# Side-chain edits in a minibinder against a Flavobacteriales DUF4919 protein

A surface that mixes exposed aromatic rings with charged side chains poses two chemical problems at once. A binder has to cover the nonpolar groups closely, and it has to offer a partner to any charge that it shields from water. The site considered here, on a DUF4919 domain-containing protein from Flavobacteriales, was such a surface.

Target sequence, possibly one domain of the protein: MRATLFSGMHRKIYVTTIFSLFSFCIFGQNINLDSIKIDVQNENSKFYYEKLIYKFKFDPTSLSDEEVKNLYYGKKFSNYKPHFFDTDYLDFTKNFAQGNLKKAIIYGEKYLEKDPINPEVLTYLEIAYRKKDKEAKNYYLYSLQSKTLLNCIMKNGDGKTKETAFKVNSVGEEYLIANILGKNIRTFKRTSSMEKDGTVDGFSKGNESIYFMVFEDIENFK

Starting binder, 90 residues: VDTDALYETTLDAIERNEVRDADELLDFILDEFPELTDDQRRAVRRFIDRYKDAIDHILQNHAEADSQFAKQLYLTGAARILSEIARLVA

A model of the two together, with the target as the first chain:
């Protein structure tokens, strides 16, 4: 009897068991925006937003999972609001796309002064620094910051259903998460529905699907 | 209006370089979706006018992009624009 046949069957059983154990990980813990709002705006709270920003800027690893949840989802109640069409953001993406890495870094860092809790810009800034000089280690902070925020999103949803949707601050972060998961959602059929705290966007193609809850609100134009 | 059709039809037109700036975007949406109410048409016009420079930046750079990476980057920006317009008229 060949050891490869027995080894292959053993490997199959092992993978199934590990997958079943991970099914008990509760994804999509409810994001209580009302509680987060109170805590991040209270100067006496451990979740006071300027305290969280300070820890994030100097040592992201000092943040607990609960602190990162308040940091990321609390952004909408802070002075660090996302700005979809900020000119520094647009100049960052232009220079990044053209390979003008020095200018891309300048504009990306200018934008982060206004929106420091942006996993998309942090991810692309890390890439820009790494491409500019891979022997310099000045990209490590941006790598750590982006991973800190992305891990928070991944811990609070799995994207498999509307109820377990990934919870993101903006549409740009939908495309970031999808790209990390290897899904080109531009080619997917889109559905959208209004919910209490934002919009649920569903993307599907064949048997593949992914769901996002987007908290950003731009209804001011109505 | 079918906001999912608005998103998909308009994104396809952008990808094919049939819509290349903010003025063409506005004209395309109003021509292709005549069922929009007057209030919805006004809201779309205000959004596009408010962000005209940014929309022109994204769509014109998509039309001029000469690498697959740059094209995908600007198409993501276009998809974001259309998601917001679709939410606006929902």
């Amino acid at each position: 009897m060949r050891a490869t046949l027995f080894s292959g069957m053993h490997r199959k059983i092992y993978v199934t068991t590990i997958f079943s154990l991970f099914s008990f990980c509760i994804f999509g813990q409810n994001i209580n925006l009302d509680s987060i709002k109170i805590d991040v705006q209270n100067e006496n709270s451990k979740f006071y937003y300027e305290k969280l920003i300070y820890k994030f800027k100097f040592d992201p690893t000092s943040l607990s999972d609960e602190e990162v949840k308040n940091l990321y989802y609390g952004k909408k109640f802070s002075n660090y609001k996302p700005h979809f069409f900020d000119t520094d953001y647009l100049d960052f993406t232009k220079n990044f796309a053209q390979g003008n890495l020095k200018k891309a870094i300048i504009y990306g860092e200018k934008y982060l002064e206004k929106d420091p809790i942006n996993p998309e810009v942090l991810t692309y800034l890390e890439i820009a620094y790494r491409k500019k000089d891979k022997e310099a280690k000045n990209y490590y902070l941006y790598s750590l910051q982006s991973k800190t925020l992305l891990n928070c999103i991944m811990k609070n949803g799995d994207g498999k259903t509307k109820e377990t949707a990934f919870k993101v601050n903006s549409v740009g972060e939908e495309y970031l998460i999808a790209n990390i998961l290897g899904k080109n959602i531009r080619t997917f059929k889109r559905t959208s529905s209004m919910e209490k705290d934002g919009t649920v966007d569903g993307f599907s193609k064949g048997n593949e699907s992914i769901y996002f809850m987007v908290f950003e609100d731009i209804e001011n134009f109505k | 209006v079918d906001t999912d059709a608005l998103y998909e039809t308009t994104l396809d037109a952008i990808e094919r370089n049939e819509v290349r700036d903010a003025d063409e975007l506005l004209d395309f949406i109003l021509d292709e979706f005549p069922e929009l109410t007057d209030d919805q048409r006004r809201a779309v016009r205000r959004f596009i006018d408010r962000y005209k420079d940014a929309i022109d930046h994204i769509l014109q750079n998509h039309a001029e992009a000469d690498s697959q990476f740059a094209k995908q980057l600007y198409l993501t920006g276009a998809a974001r624009i259309l998601s917001e317009i679709a939410r606006l008229v929902a």

In the starting model, binder helix 1 lay against a target strand around R190, and helix 3 covered the target's F85, L90 and F221. Helix 4 ran from the target's F96 and A97, past Y175, to the loop around E216. Each candidate carried one edit to the working design, meaning the best design up to that point, and was compared with it. All structures and effects described here came from computational prediction, and none was measured.

## Candidate 1: A70V

The binder's A70, in helix 4, only grazed target A97. With valine in its place, the design was predicted to bind far more weakly. The complex could not be modelled with confidence, so there were no new contacts to inspect. Valine branches close to the backbone and favors helices less than alanine does, and either property may have disturbed a close approach.

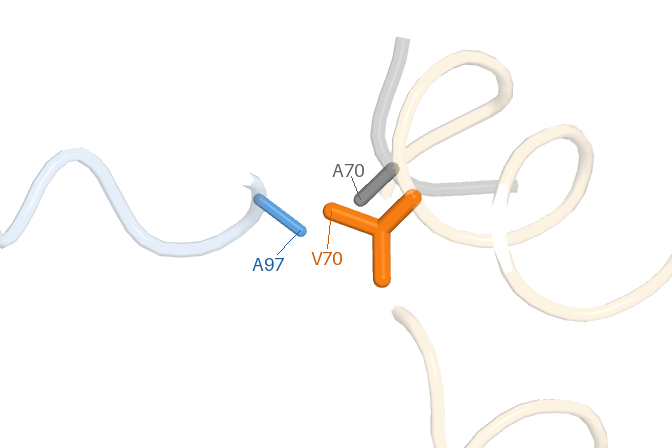
A70V is shown beside target A97, with the old side chain in gray, the new one in orange and the target in blue. Here and below, any dashes link polar atoms that lie close in one sampled model; some don't hold up in repeat predictions, and the text doesn't count them.

## Candidate 2: R80L

R80 in binder helix 4 lay against target F84 and V171 and formed a salt bridge with E216. Changing it to leucine lowered predicted affinity and left the binder's placement uncertain. Arginine offers both a hydrocarbon stem for packing and a charged tip, and leucine probably could replace only the first.

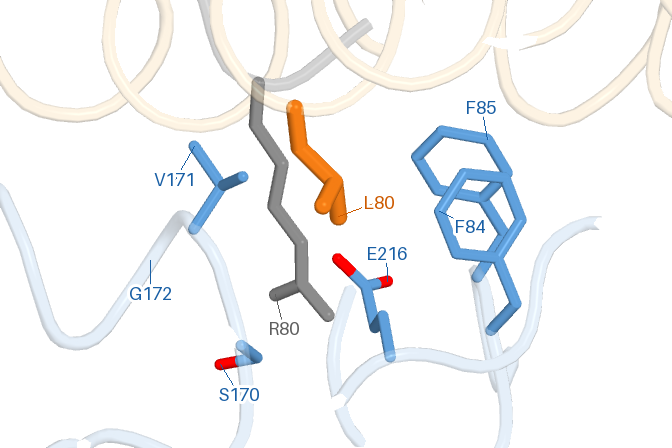
R80L is shown among target residues including F84, V171 and E216.

## Candidate 3: Y51L

Leucine replaced the binder's Y51, a helix 3 residue touching target F85 and F221. Predicted affinity was about the same. Leucine kept both contacts, while binder L73 reached target Y124 and binder R80 paired with target E120. An aliphatic side chain apparently served these two rings about as well as an aromatic one.

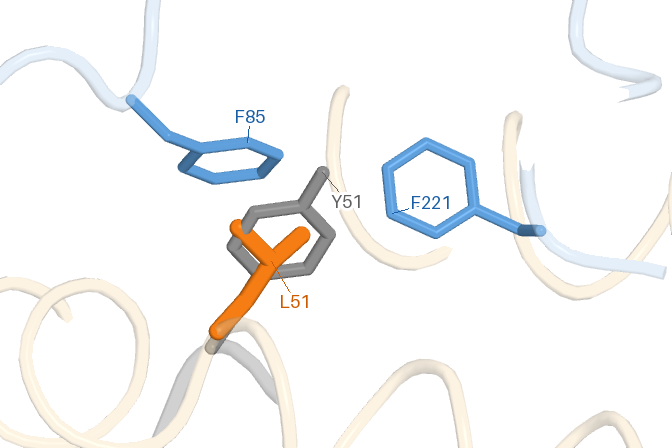
Y51L is shown with target F85 and F221.

## Candidate 4: D4Y

In binder helix 1, D4 made a salt bridge with target R190 and rested against T191. Tyrosine here was predicted to weaken binding greatly, and no reliable arrangement of the complex emerged. The edit exchanged a short, negatively charged group for a large neutral ring, so lost polar interactions, crowding or both could have been responsible.

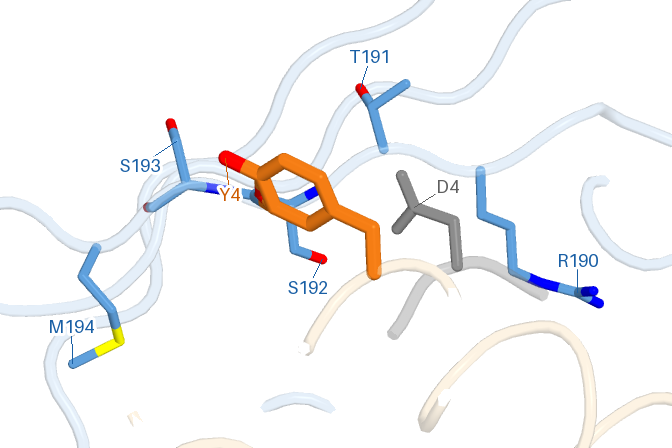
D4Y is shown along target residues R190 to M194.

## Candidate 5: R50F

The binder's R50, in helix 3, leaned on target F221 and was changed to phenylalanine. The predicted effect was essentially neutral. F50 still touched that ring, and binder L73 picked up target Y124. Pairing two aromatic rings can be favorable, but the arginine may already have supplied comparable packing. The starting sequence remained the working design.

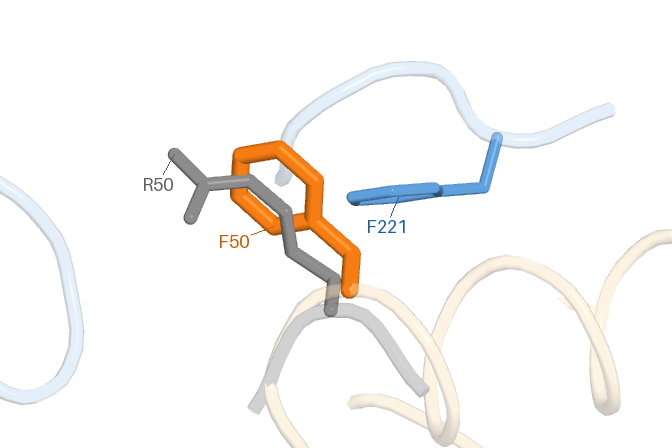
R50F is shown next to target F221.

## Candidate 6: H57R

H57 in binder helix 3 touched target L90 and K94 and hydrogen-bonded to the L90 backbone. The arginine variant was predicted to bind much more tightly and became the working design.

R57 stayed against target L90 and formed a salt bridge with D91, suggesting that its length and charge suited a nonpolar patch bordered by an acid. Other shifts may have contributed. Binder E8 traded a hydrogen bond to the target's R190 backbone for a salt bridge with K189, binder Y51 hydrogen-bonded to target E219, and binder L73 met target Y124. Binder S83 lost touch with target V171.

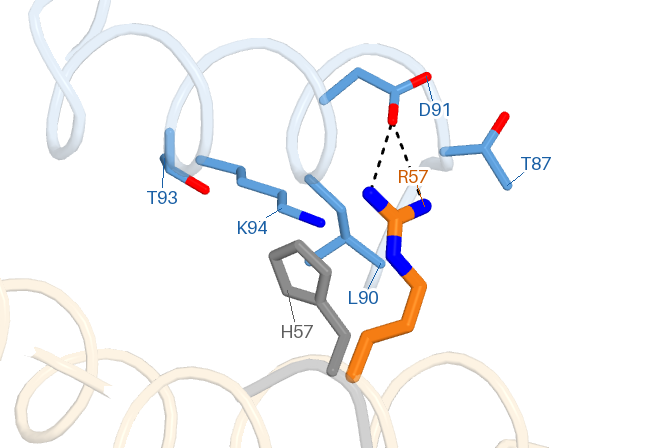
H57R is shown with nearby target residues, including L90, D91 and K94.

## Candidate 7: A79L

A79 in binder helix 4 sat against target Y175. Leucine at this position was expected to reduce affinity sharply. It touched target V171 instead, while binder Y7 lost its hydrogen bond to target Y175 and binder A43 lost target F221 and K222. The larger side chain probably did not fit where the methyl group had been, and it may have displaced other parts of the interface.

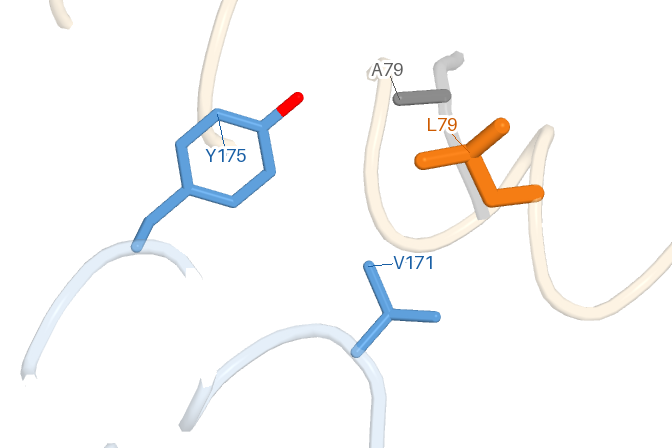
A79L is shown with target V171 and Y175.

## Candidate 8: Y51W

The binder's Y51 now hydrogen-bonded to target E219 as well as touching F85 and F221. Tryptophan left predicted affinity roughly unchanged. Of those partners it kept only F85, and binder A43 lost target F221 and K222. The contacts did not explain why these losses cost so little, although all three residues tried at position 51 covered target F85.

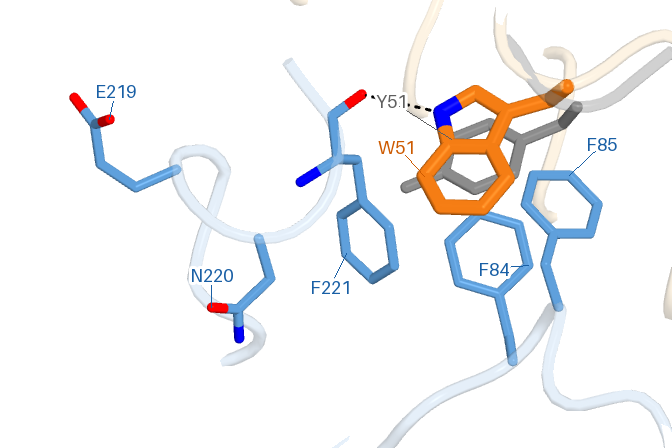
Y51W is shown among target residues including F85, E219 and F221.

## Candidate 9: R57K

Lysine replaced the binder's R57, which lay on target L90 and paired with D91. Predicted affinity was lower. K57 made only glancing contact with target T87, L90 and D91, with no salt bridge. Positive charge alone seemed insufficient: arginine's longer reach and flat, multiply hydrogen-bonding tip probably fitted in a way that neither lysine nor histidine could.

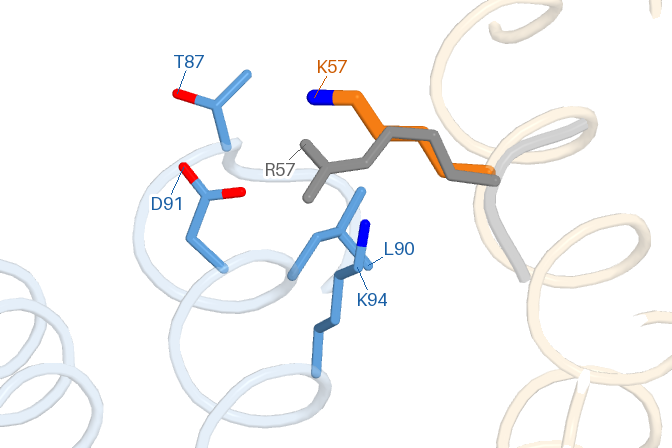
R57K is shown with target T87, L90, D91 and K94.

## Candidate 10: F69R

F69 in binder helix 4 rested on target F96 and A97. The predicted effect of arginine here was negative. R69 found no stable partner on the target, and among other shifts, the salt bridge from binder E8 to target K189 disappeared. This nonpolar patch presumably offered a charged group little reason to leave the water.

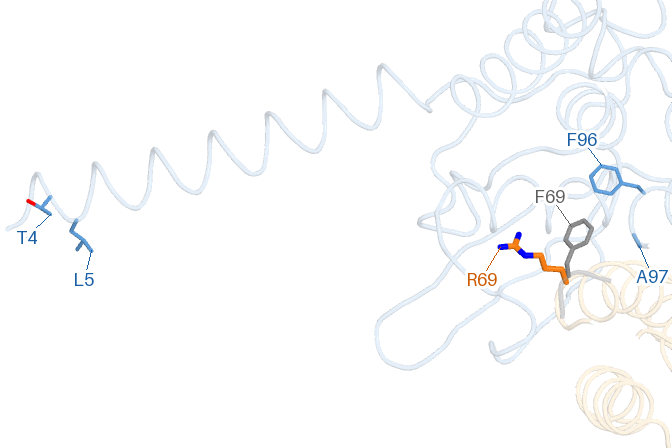
F69R is shown with target residues including F96 and A97.

## Candidate 11: A79W

The binder's A79, still against target Y175, was changed to tryptophan. This candidate was predicted to bind more weakly. W79 touched target Y175 and R186, but binder T76 lost its own contact with Y175. As with leucine, added bulk seemed to disturb neighboring interactions. The penalty was smaller this time, perhaps because the flat ring recovered some packing.

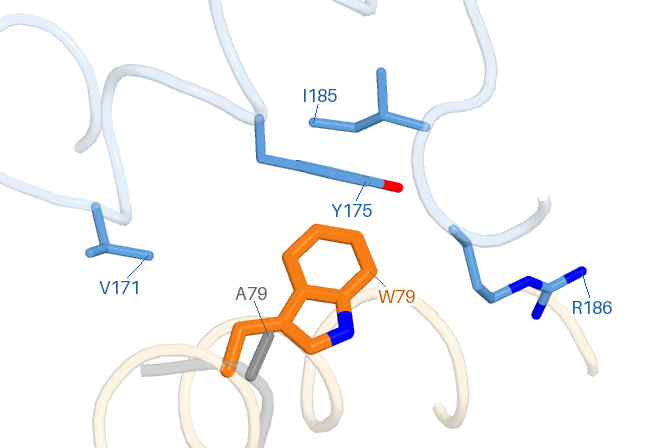
A79W is shown with target V171, Y175, I185 and R186.

## Candidate 12: D4R

In the working design, binder D4 touched target T191 and hydrogen-bonded to the backbone of S192. Arginine made predicted affinity far lower, and the binder could not be placed reliably. An arginine side chain cannot accept a hydrogen bond as aspartate does, and its charge may have been repelled by the target's K189 and R190.

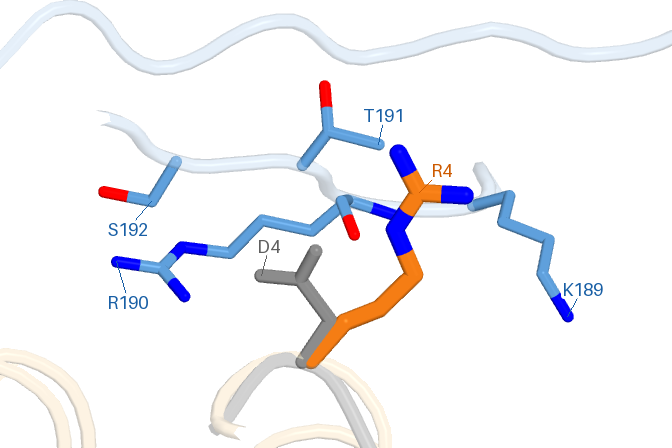
D4R, laid onto the earlier design's pose, is shown with target K189, R190, T191 and S192.

## Candidate 13: L73I

L73 in binder helix 4 contacted target T93, A97 and Y124. Its isomer isoleucine was predicted to strengthen binding, and the edit joined H57R in the working design.

I73 lay against target F96 and A97. Binder A70 also settled onto target A97 and binder E84 onto target I218, while the binder's A43 and R87 gave up some packing. Since size and hydrophobicity hardly changed, the likely cause was shape, with the relocated branch letting this part of the helix sit more snugly.

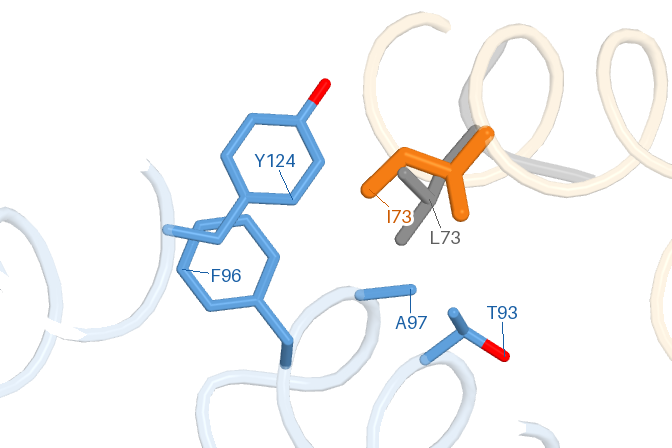
L73I is shown with target T93, F96, A97 and Y124.

## Candidate 14: D4T

Threonine replaced the binder's D4, which still touched target T191 and bonded to the S192 backbone. The predicted effect was strongly negative. T4 contacted target K189 and R190 instead and hydrogen-bonded to the R190 backbone. Even a small polar residue with contacts of its own was a poor substitute. Together with the tyrosine and arginine results, this suggested a specific preference for aspartate's short carboxylate.

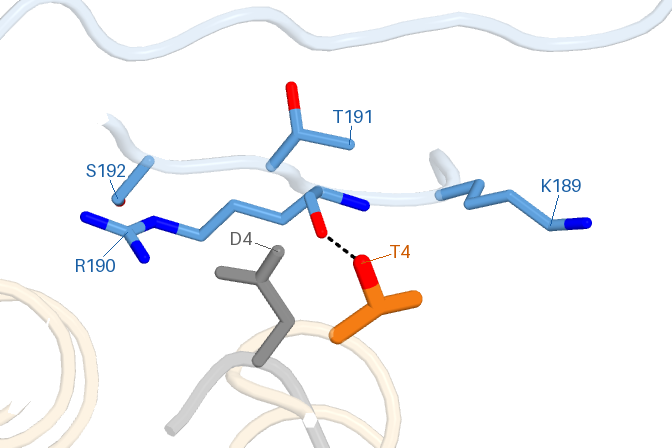
D4T is shown along target residues K189 to S192.

## Candidate 15: A54M

A54 in binder helix 3 touched target F85. With methionine there, the design was predicted to bind much more weakly. M54 reached target T87 and L90 as well as F85, and nothing was lost elsewhere, so the contacts did not explain the result. One possibility was that the longer chain was strained in a space suited to alanine.

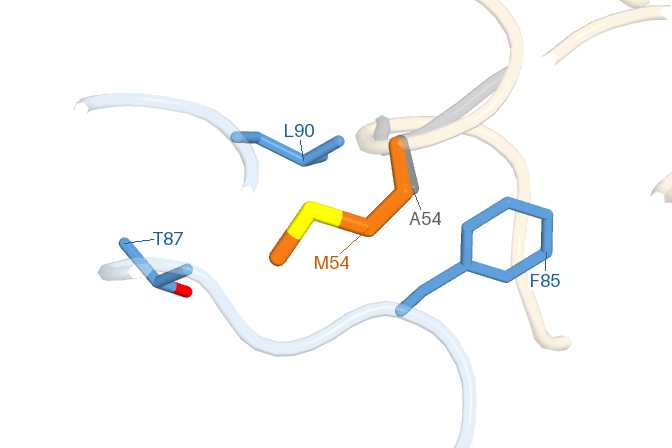
A54M is shown with target F85, T87 and L90.

## Candidate 16: Y74H

The binder's Y74, in helix 4, lay against target K94 and A97. Histidine was expected to enhance affinity, and this edit was carried into the working design. H74 kept only the A97 contact, while binder Y51 gained one with target H83. The smaller ring may have been easier to accommodate, though the contacts gave no clear reason.

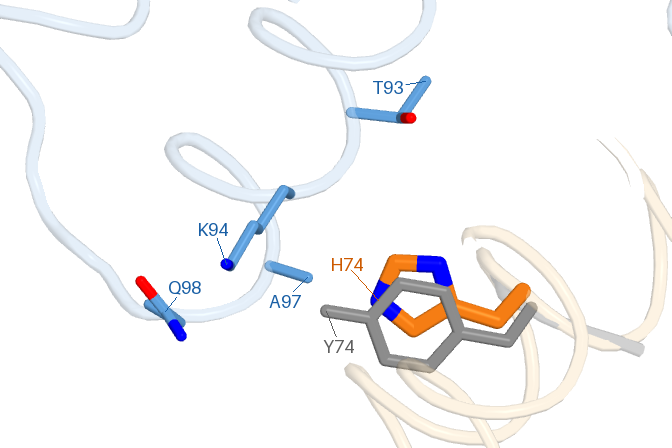
Y74H is shown with target T93, K94, A97 and Q98.

## Candidate 17: Y7F

Y7 in binder helix 1 rested on target R190 and hydrogen-bonded to Y175. Phenylalanine, which lacks the hydroxyl, made little difference to predicted affinity, and the working design kept tyrosine. F7 lost the hydrogen bond but stayed against target R190. The bond probably added little on balance, as often happens when water can satisfy the same groups.

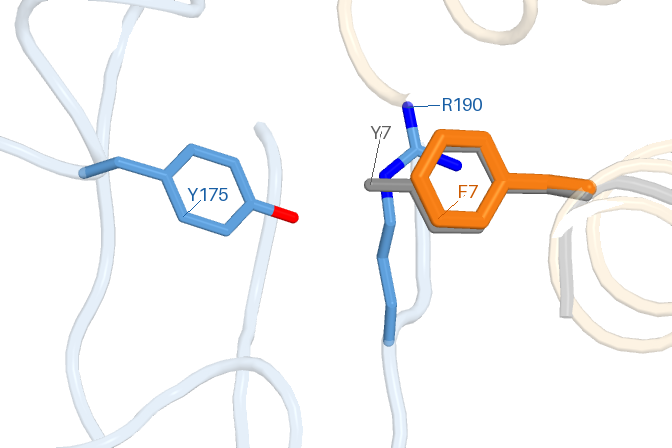
Y7F is shown with target Y175 and R190.

## The design with H57R, L73I and Y74H

The highest-ranked design carried H57R, L73I and Y74H. It was predicted to bind far more tightly than the start, and its interface was modelled with confidence.

Final sequence: VDTDALYETTLDAIERNEVRDADELLDFILDEFPELTDDQRRAVRRFIDRYKDAIDRILQNHAEADSQFAKQIHLTGAARILSEIARLVA

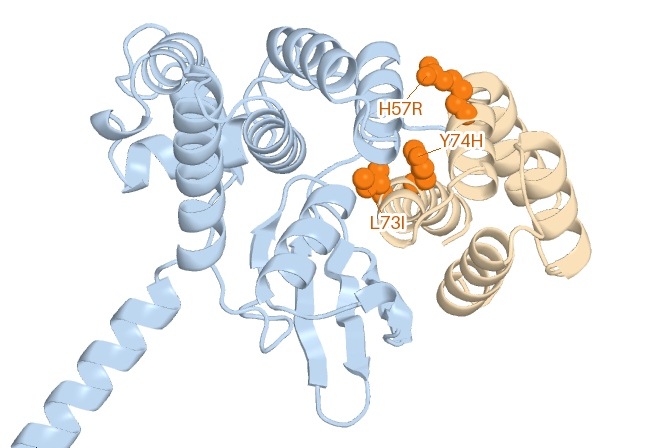
The whole final complex is shown with the target in pale blue, the binder in pale orange and the side chains changed by H57R, L73I and Y74H as orange spheres.

## What this target wants from a binder

The predictions favored three particular charged residues on the binder: aspartate at 4 beside target T191 and S192, arginine at 57 across target L90 and D91, and arginine at 80. In the final model, R80 lay against target F84 and V171 and paired with E120 and E216. Every alternative tried at these positions had lower predicted affinity, even lysine at 57.

Around target F96 and A97, the predictions favored closely fitted shapes, with the binder presenting phenylalanine at 69, alanine at 70, isoleucine at 73 and histidine at 74. They also favored alanine at binder positions 54 and 79, opposite the rings of target F85 and Y175.

Other binder positions were more tolerant, provided some packing remained. Position 51 accepted tyrosine, leucine or tryptophan against target F85, position 50 arginine or phenylalanine against target F221, and position 7 tyrosine or phenylalanine against target R190. The binder's F47, I55, I58 and I81 also surrounded target F85, and its D12 and E15 paired with target R186, but no edit tested their importance.

On these predictions, the things to avoid were added bulk at binder positions 54, 70 and 79, a positive charge at 69, and replacement of D4, R57 or R80. A side chain that touched more of the target was no guarantee of higher predicted affinity.